# Reshaping a nanobody against a sigma-70 region 4 domain

The nanobody in this study covered a mostly helical surface on an RNA polymerase sigma-70 region 4 domain-containing protein from Bacillaceae. On that surface, hydrophobic side chains lay among glutamates, threonines and arginines.

Target sequence: MTALEMLVKQTEYEVKTLDMILRLKRERKSLEDIAKEVGVSTTEVRIARPKGLERAKERLERYKRGLN

Starting nanobody: QVQLVESGGGSVQAGGSLRLSCAASGNTDDIFAMGWFRQAPGKEREGVAALVVGSDYTYYADSVKGRFTVSLDNAKNTVYLQMNSLKPEDTALYYCAAKTWFFLRGILSESSVNYWGQGTQVTVSA

Structure prediction before any mutation:
């Protein structure tokens, strides 16, 4: 796997994780419950923001363009 | 891509202080966390300090807590490591590191570091 392919896979996981965290926050689940369900720390749940997800999506698209 | 350039290394006597700087350029909006690692001769590279960009969260190795402070100047995209009460065992090549992805697990581990600087030497004499 090339370095770029690794960045794409890594960033896809990041986007999915942030999206899941933010959805569960909108459902008003506790930080502890979200952290346990998603497999992240409560600090990560606390700092997850819609702008962070947006940036991760933009970064993912840049990496994907580099594959071709 | 992100480029990291360290500066501020040098030689000091034990008990002295140094401040390291690391300027980031390129796609710096990609950076989630920045930090410092060090490698002493014959040892594995170890995490020293890290901060999450845009937050107050900082992390330190036990061996440097209370002596070293990591900080960030957002306007200059520059992270600093203030090193006080230096000891001979702090002698090492110090590397700036940046992580782009969101996660805190292993924040002081070199796994998943996305970008490294060239390193700057710190030498502390007895």
């Amino acid at each position: 796997m090339t370095a770029l392919e690794m960045l794409v896979k890594q960033t896809e996981y990041e986007v999915k994780t942030l999206d899941m965290i933010l959805r569960l926050k909108r459902e008003r689940k506790s930080l502890e419950d979200i952290a346990k369900e998603v497999g992240v720390s409560t600090t990560e749940v606390r700092i997850a923001r819609p702008k962070g997800l947006e940036r991760a999506k933009e970064r993912l698209e840049r990496y994907k363009r580099g594959l071709n | 891509q992100v480029q990291l350039v360290e500066s501020g290394g040098g030689s000091v006597q034990a008990g002295g202080s140094l401040r390291l700087s690391c300027a980031a350029s390129g796609n710096t909006d990609d950076i989630f966390a920045m930090g410092w690692f060090r490698q002493a001769p014959g040892k594995e590279r170890e995490g020293v300090a890290a901060l999450v960009v845009g937050s107050d969260y900082t992390y330190y190795a036990d061996s440097v807590k209370g002596r070293f402070t990591v900080s960030l100047d957002n306007a200059k995209n520059t992270v600093y490591l203030q090193m006080n009460s230096l000891k001979p065992e702090d002698t090492a090549l110090y590397y700036c590191a940046a992580k782009t992805w969101f996660f805190l697990r292993g924040i002081l581990s070199e796994s998943s570091v996305n970008y490294w600087g060239q390193g700057t030497q710190v030498t502390v004499s007895a």

The structures and outcomes below are in silico predictions from a model's assessment of the interface, not measurements. Residues are numbered sequentially along each chain, without an antibody numbering scheme.

At the start, the binder's CDR3 supplied most of the contacts, through Thr100, Trp101, Phe102, Phe103 and Leu104. In CDR1, Asp30 lay against target Arg59 and formed a salt bridge with Arg62, while Phe32 met target Ile47. CDR2 contributed Tyr57. Each round made a substitution in the best design so far, called the parent, and was judged against it.

## The CDR3 loop and the surface around target Glu14 and Glu44

Round 1 tried F103Y, and the variant was predicted to bind much more weakly. Binder Phe103 had rested against target Tyr13, Glu14, Thr17, Val40 and Glu44, but the tyrosine variant could not be placed reliably. Tyrosine adds only a hydroxyl, which may have lacked room or a hydrogen-bond partner.

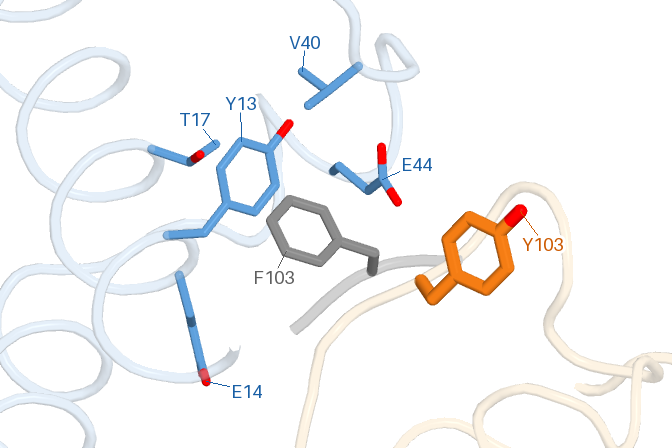
F103Y laid onto the parent's pose, with the old side chain in gray, the new one in orange, and target Tyr13, Glu14, Thr17, Val40 and Glu44 in blue. In every panel, a dashed line is a polar contact in that particular model; the discussion ignores those that don't recur across predictions.

With L104H in round 2, the modelled interface deteriorated sharply. Binder Leu104 had contacted target Thr43 and Glu44, with a backbone hydrogen bond to the latter. The variant had no dependable pose, perhaps because a flat, polar ring was a poor replacement for a branched hydrocarbon.

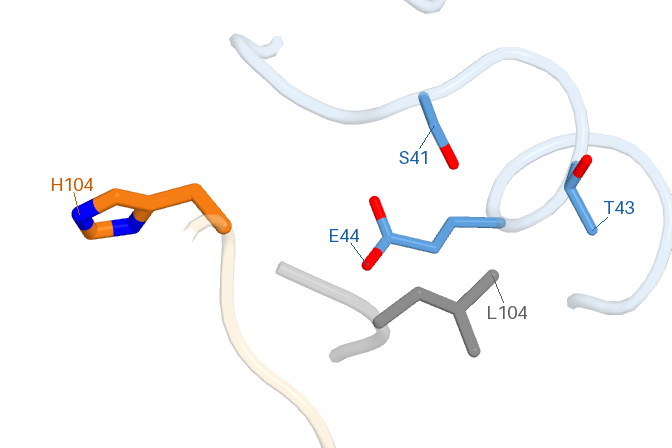
L104H laid onto the parent's pose, beside target Ser41, Thr43 and Glu44.

F102G, in round 3, greatly weakened predicted binding. Binder Phe102 had reached target Glu14, Leu18, Glu44, Ile47 and Ala48, and its backbone had hydrogen-bonded to Glu14. Glycine removes the ring and loosens the backbone, and either effect could explain why no convincing complex emerged.

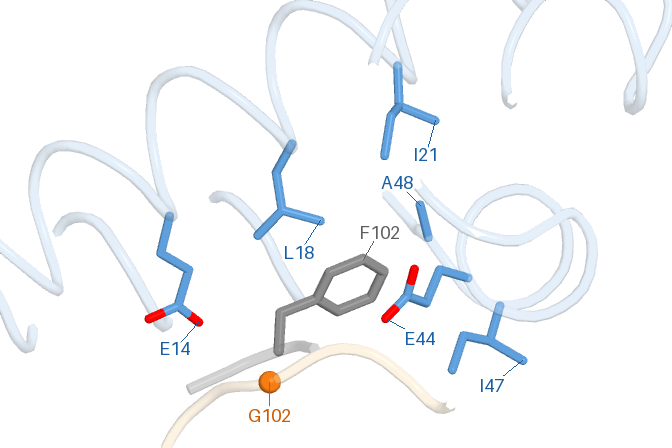
F102G laid onto the parent's pose, among target Glu14, Leu18, Ile21, Glu44, Ile47 and Ala48.

Round 4 tested F102L, which was also predicted to bind far more weakly. Leucine kept the position hydrophobic, yet the binder's placement was uncertain. Spanning the patch from target Leu18 to Ile47 probably required the size and shape of the ring.

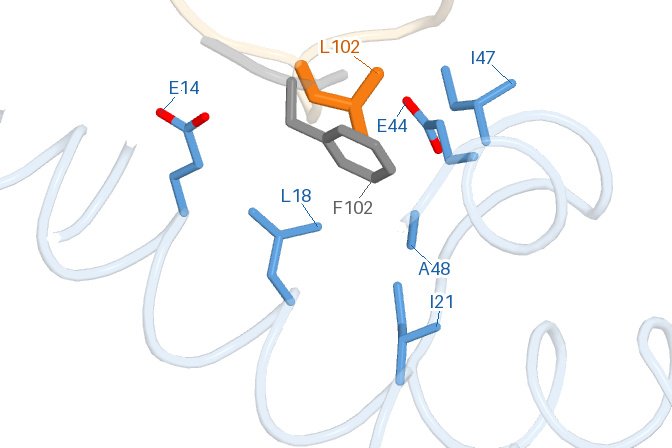
F102L with target Glu14, Leu18, Ile21, Glu44, Ile47 and Ala48.

In round 5, L104F made the modelled interface much worse. No trustworthy pose remained to compare with leucine's contacts at target Thr43 and Glu44. Since phenylalanine is nonpolar, the result suggested that shape or bulk mattered here as well as hydrophobicity.

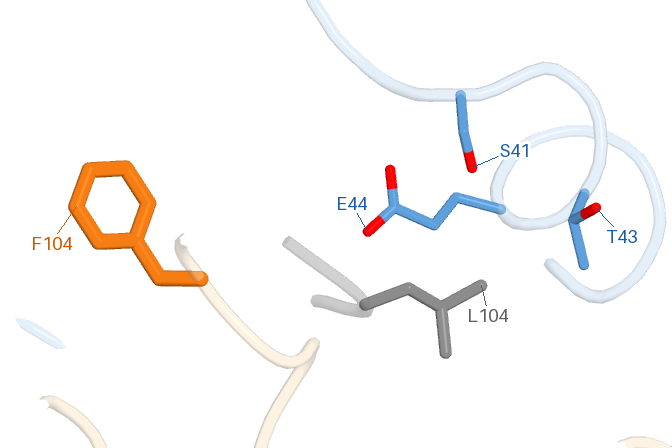
L104F laid onto the parent's pose, near target Ser41, Thr43 and Glu44.

Round 6 introduced W101I, and the design was predicted to bind more tightly, so it became the parent. Binder Trp101 had leaned on target Gln10 and Tyr13, whereas Ile101 only grazed Gln10, Thr11, Glu14 and Arg59. These lighter contacts did not explain the gain, though a smaller, beta-branched residue may have helped the loop settle.

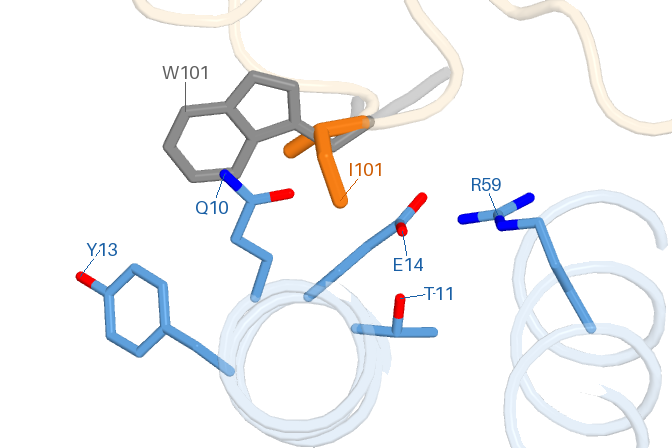
W101I with target Gln10, Thr11, Tyr13, Glu14 and Arg59.

## CDR3 and its flanks

Y115N followed in round 7, and predicted binding weakened greatly. Binder Tyr115 had made no persistent contact with the target, yet without it the model could not position the nanobody with confidence. The contacts offered no explanation, but the tyrosine might have supported the conformation of CDR3.

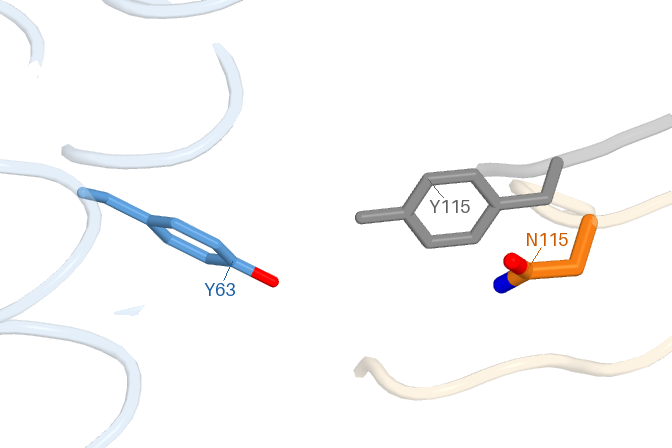
Y115N shown with target Tyr63.

Round 8 tried F103V, and the modelled interface deteriorated severely. In this parent, Phe103 lay against target Tyr13, Glu14, Thr17 and Val40, while the variant lacked a reliable pose. Valine was probably too short to cover that surface. Together with F103Y, this pointed to a narrow preference for an unsubstituted ring.

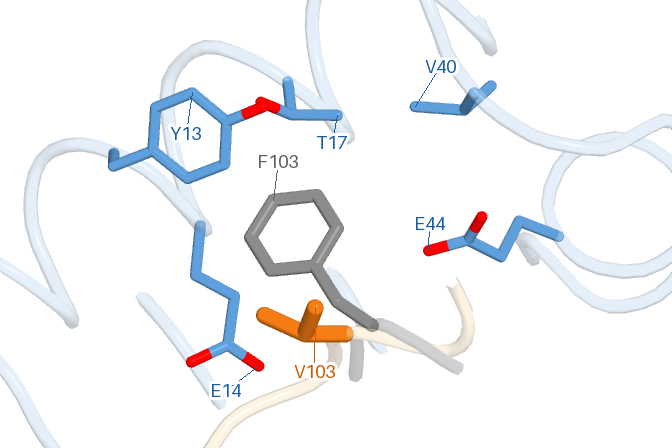
F103V with target Tyr13, Glu14, Thr17, Val40 and Glu44.

With T100V in round 9, the modelled interface improved greatly, and the substitution joined W101I in the parent. Both threonine and valine lay against target Arg59 and made a backbone hydrogen bond to it, so no new contact accounted for the gain. Exchanging a hydroxyl for a methyl preserves the branched shape and may have made the side chain easier to bury.

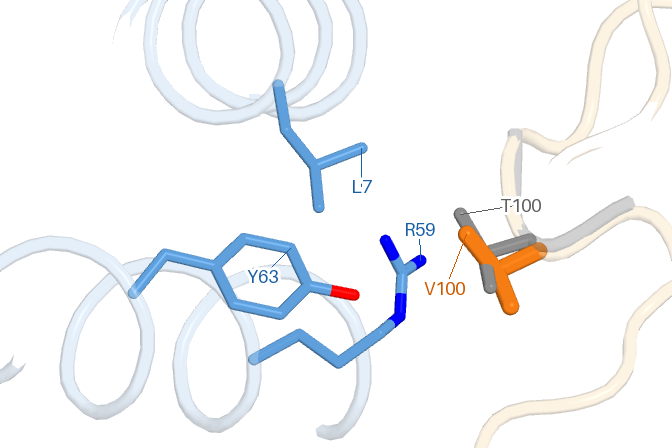
T100V with target Leu7, Arg59 and Tyr63.

Round 10 applied L104F to the new parent, and the variant was predicted to bind much more weakly. Phe104 kept the packing and backbone hydrogen bond with target Glu44 but lost Thr43. Elsewhere, binder Phe102 gained contact with target Ile47 and Ala48, and binder Phe103 with target Glu44, while binder Val100 stopped packing against target Arg59. The ring seemed to shift the loop, at a cost that the added contacts did not repay.

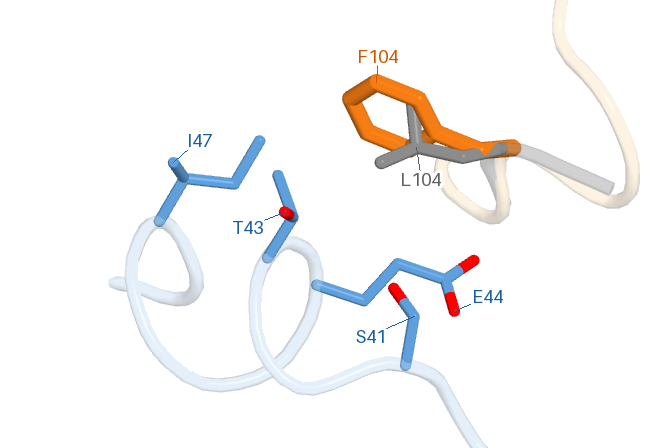
L104F with target Ser41, Thr43, Glu44 and Ile47.

## CDR1, CDR2 and the surface around target Ile47

In round 11, F32W led to much weaker predicted binding. Binder Phe32 had rested on target Ile47, and the tryptophan variant gave no credible arrangement of the complex. The larger indole may not have fitted the space that the phenyl ring occupied.

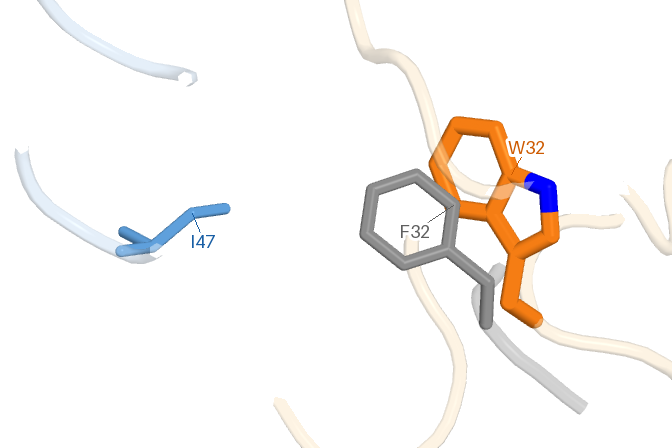
F32W beside target Ile47.

Y57V, in round 12, improved the modelled interface and was carried forward with W101I and T100V. Binder Tyr57 had contacted target Thr43 and Ile47 and hydrogen-bonded to Arg46, whereas valine retained only Thr43. However, binder Asp56 now formed a salt bridge with target Arg46, and binder Phe102 regained target Ile47 and Ala48. Binder Ile101 lost its contact with target Gln10. Removing the bulky tyrosine plausibly let other residues engage the target more favorably.

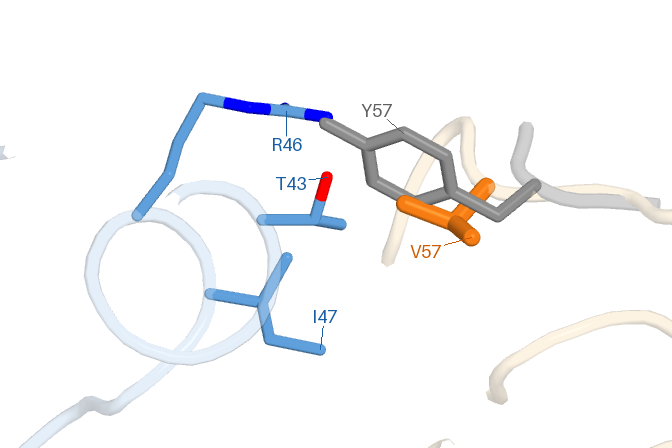
Y57V with target Thr43, Arg46 and Ile47.

Round 13 tested D56K, which was predicted to bind more weakly. The salt bridge to target Arg46 disappeared, Lys56 found no lasting partner, and binder Val57 came away from target Thr43. Placing a positive charge near an arginine probably turned attraction into repulsion.

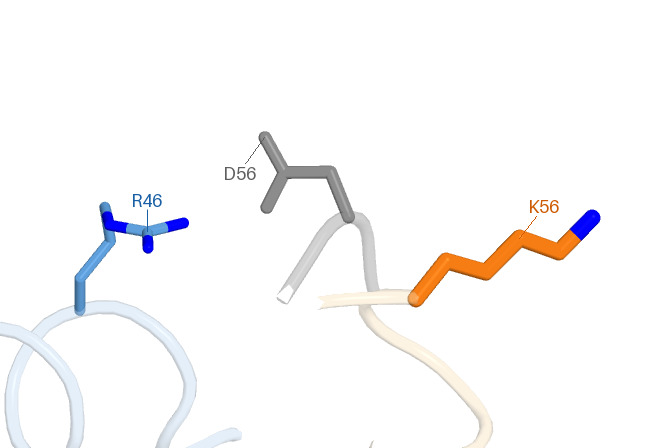
D56K beside target Arg46.

After D29E in round 14, predicted binding was essentially unchanged, and the parent was kept. Aspartate and glutamate each only brushed target Arg55. With the charge conserved at such a light contact, the extra methylene apparently mattered little.

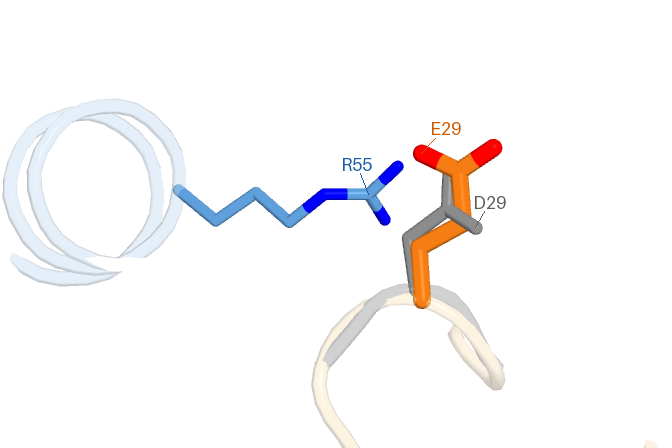
D29E beside target Arg55.

## CDR3 from target Arg59 to Tyr13

Round 15 introduced V100Y, and the modelled interface deteriorated sharply. Tyr100 still touched target Arg59 but lacked valine's backbone hydrogen bond, and binder Asp30 also lost its packing against that arginine. The large ring likely disturbed an arrangement that the compact threonine and valine had both allowed.

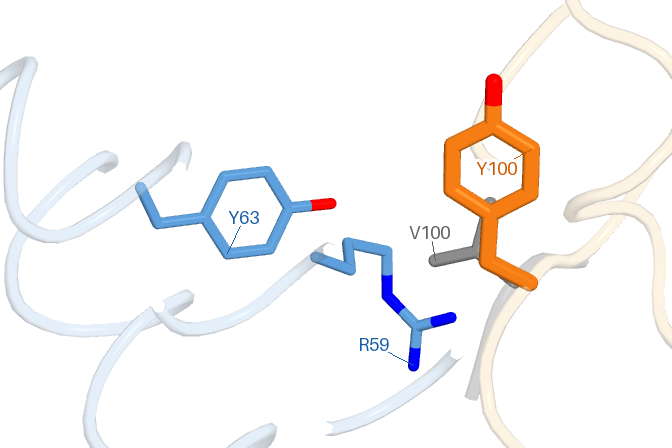
V100Y with target Arg59 and Tyr63.

With F102I in round 16, the nanobody was predicted to bind far more weakly. Isoleucine kept contact with target Glu14 and Leu18 but lost Glu44, Ile47 and Ala48, along with the backbone hydrogen bond to Glu14. This supported the inference from F102L that a smaller aliphatic side chain could not bridge the patch.

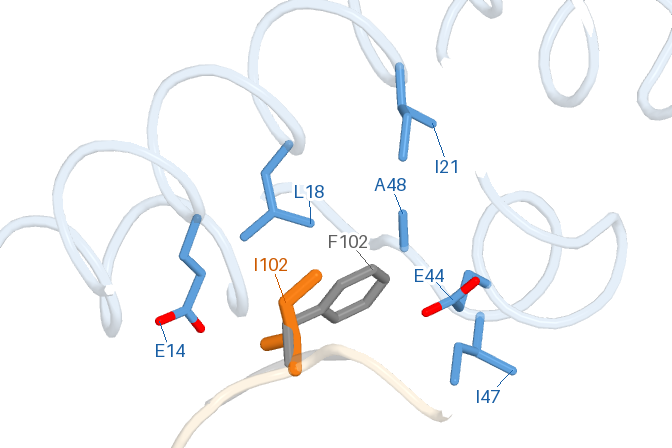
F102I with target Glu14, Leu18, Ile21, Glu44, Ile47 and Ala48.

F103P, in round 17, caused a large deterioration in the modelled interface. The parent's Phe103 had covered target Tyr13, Glu14 and Thr17, and the variant's position could not be established. Proline removes the aromatic surface and restricts the backbone, so it may also have distorted the neighboring residues.

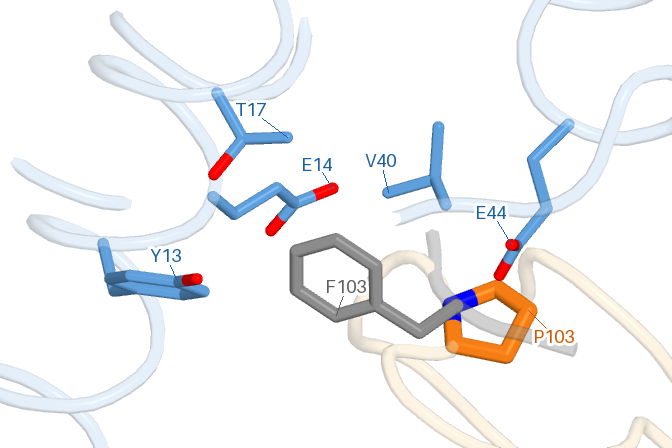
F103P with target Tyr13, Glu14, Thr17, Val40 and Glu44.

## The interface as a whole

The best design was the one from round 12, carrying Y57V, T100V and W101I. It was predicted to bind much more tightly than the starting nanobody, and its interface was modelled with confidence.

Final sequence: QVQLVESGGGSVQAGGSLRLSCAASGNTDDIFAMGWFRQAPGKEREGVAALVVGSDVTYYADSVKGRFTVSLDNAKNTVYLQMNSLKPEDTALYYCAAKVIFFLRGILSESSVNYWGQGTQVTVSA

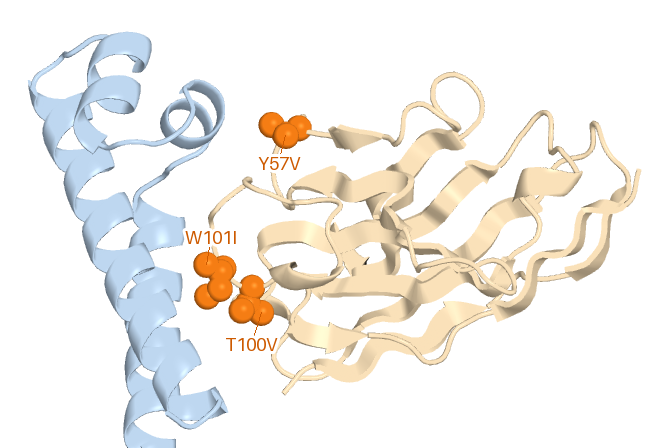
The final complex, with the target in pale blue, the binder in pale orange, and the side chains from Y57V, T100V and W101I as orange spheres.

For this target, the predictions favored a hydrophobic CDR3 with closely fitted shapes. Binder Phe102 bridged the patch from target Leu18 to Ile47, Phe103 covered target Tyr13, Glu14 and Thr17, and Leu104 lay on target Thr43 and Glu44. Backbone hydrogen bonds from binder positions 100, 102 and 104 tied the loop to target Arg59, Glu14 and Glu44, respectively. Compact, nonpolar, beta-branched side chains were preferred at binder positions 57, 100 and 101. Around this core, the favored design kept Phe32 on target Ile47 and paired the acidic Asp30 and Asp56 with target Arg62 and Arg46.

The predictions argued against smaller side chains at binder positions 102 and 103, a hydroxyl on the ring at 103, rings at 100 or 104, a larger ring at 32, and a positive charge at 56. They also favored keeping binder Tyr115, so a residue without steady target contacts was not necessarily free to change.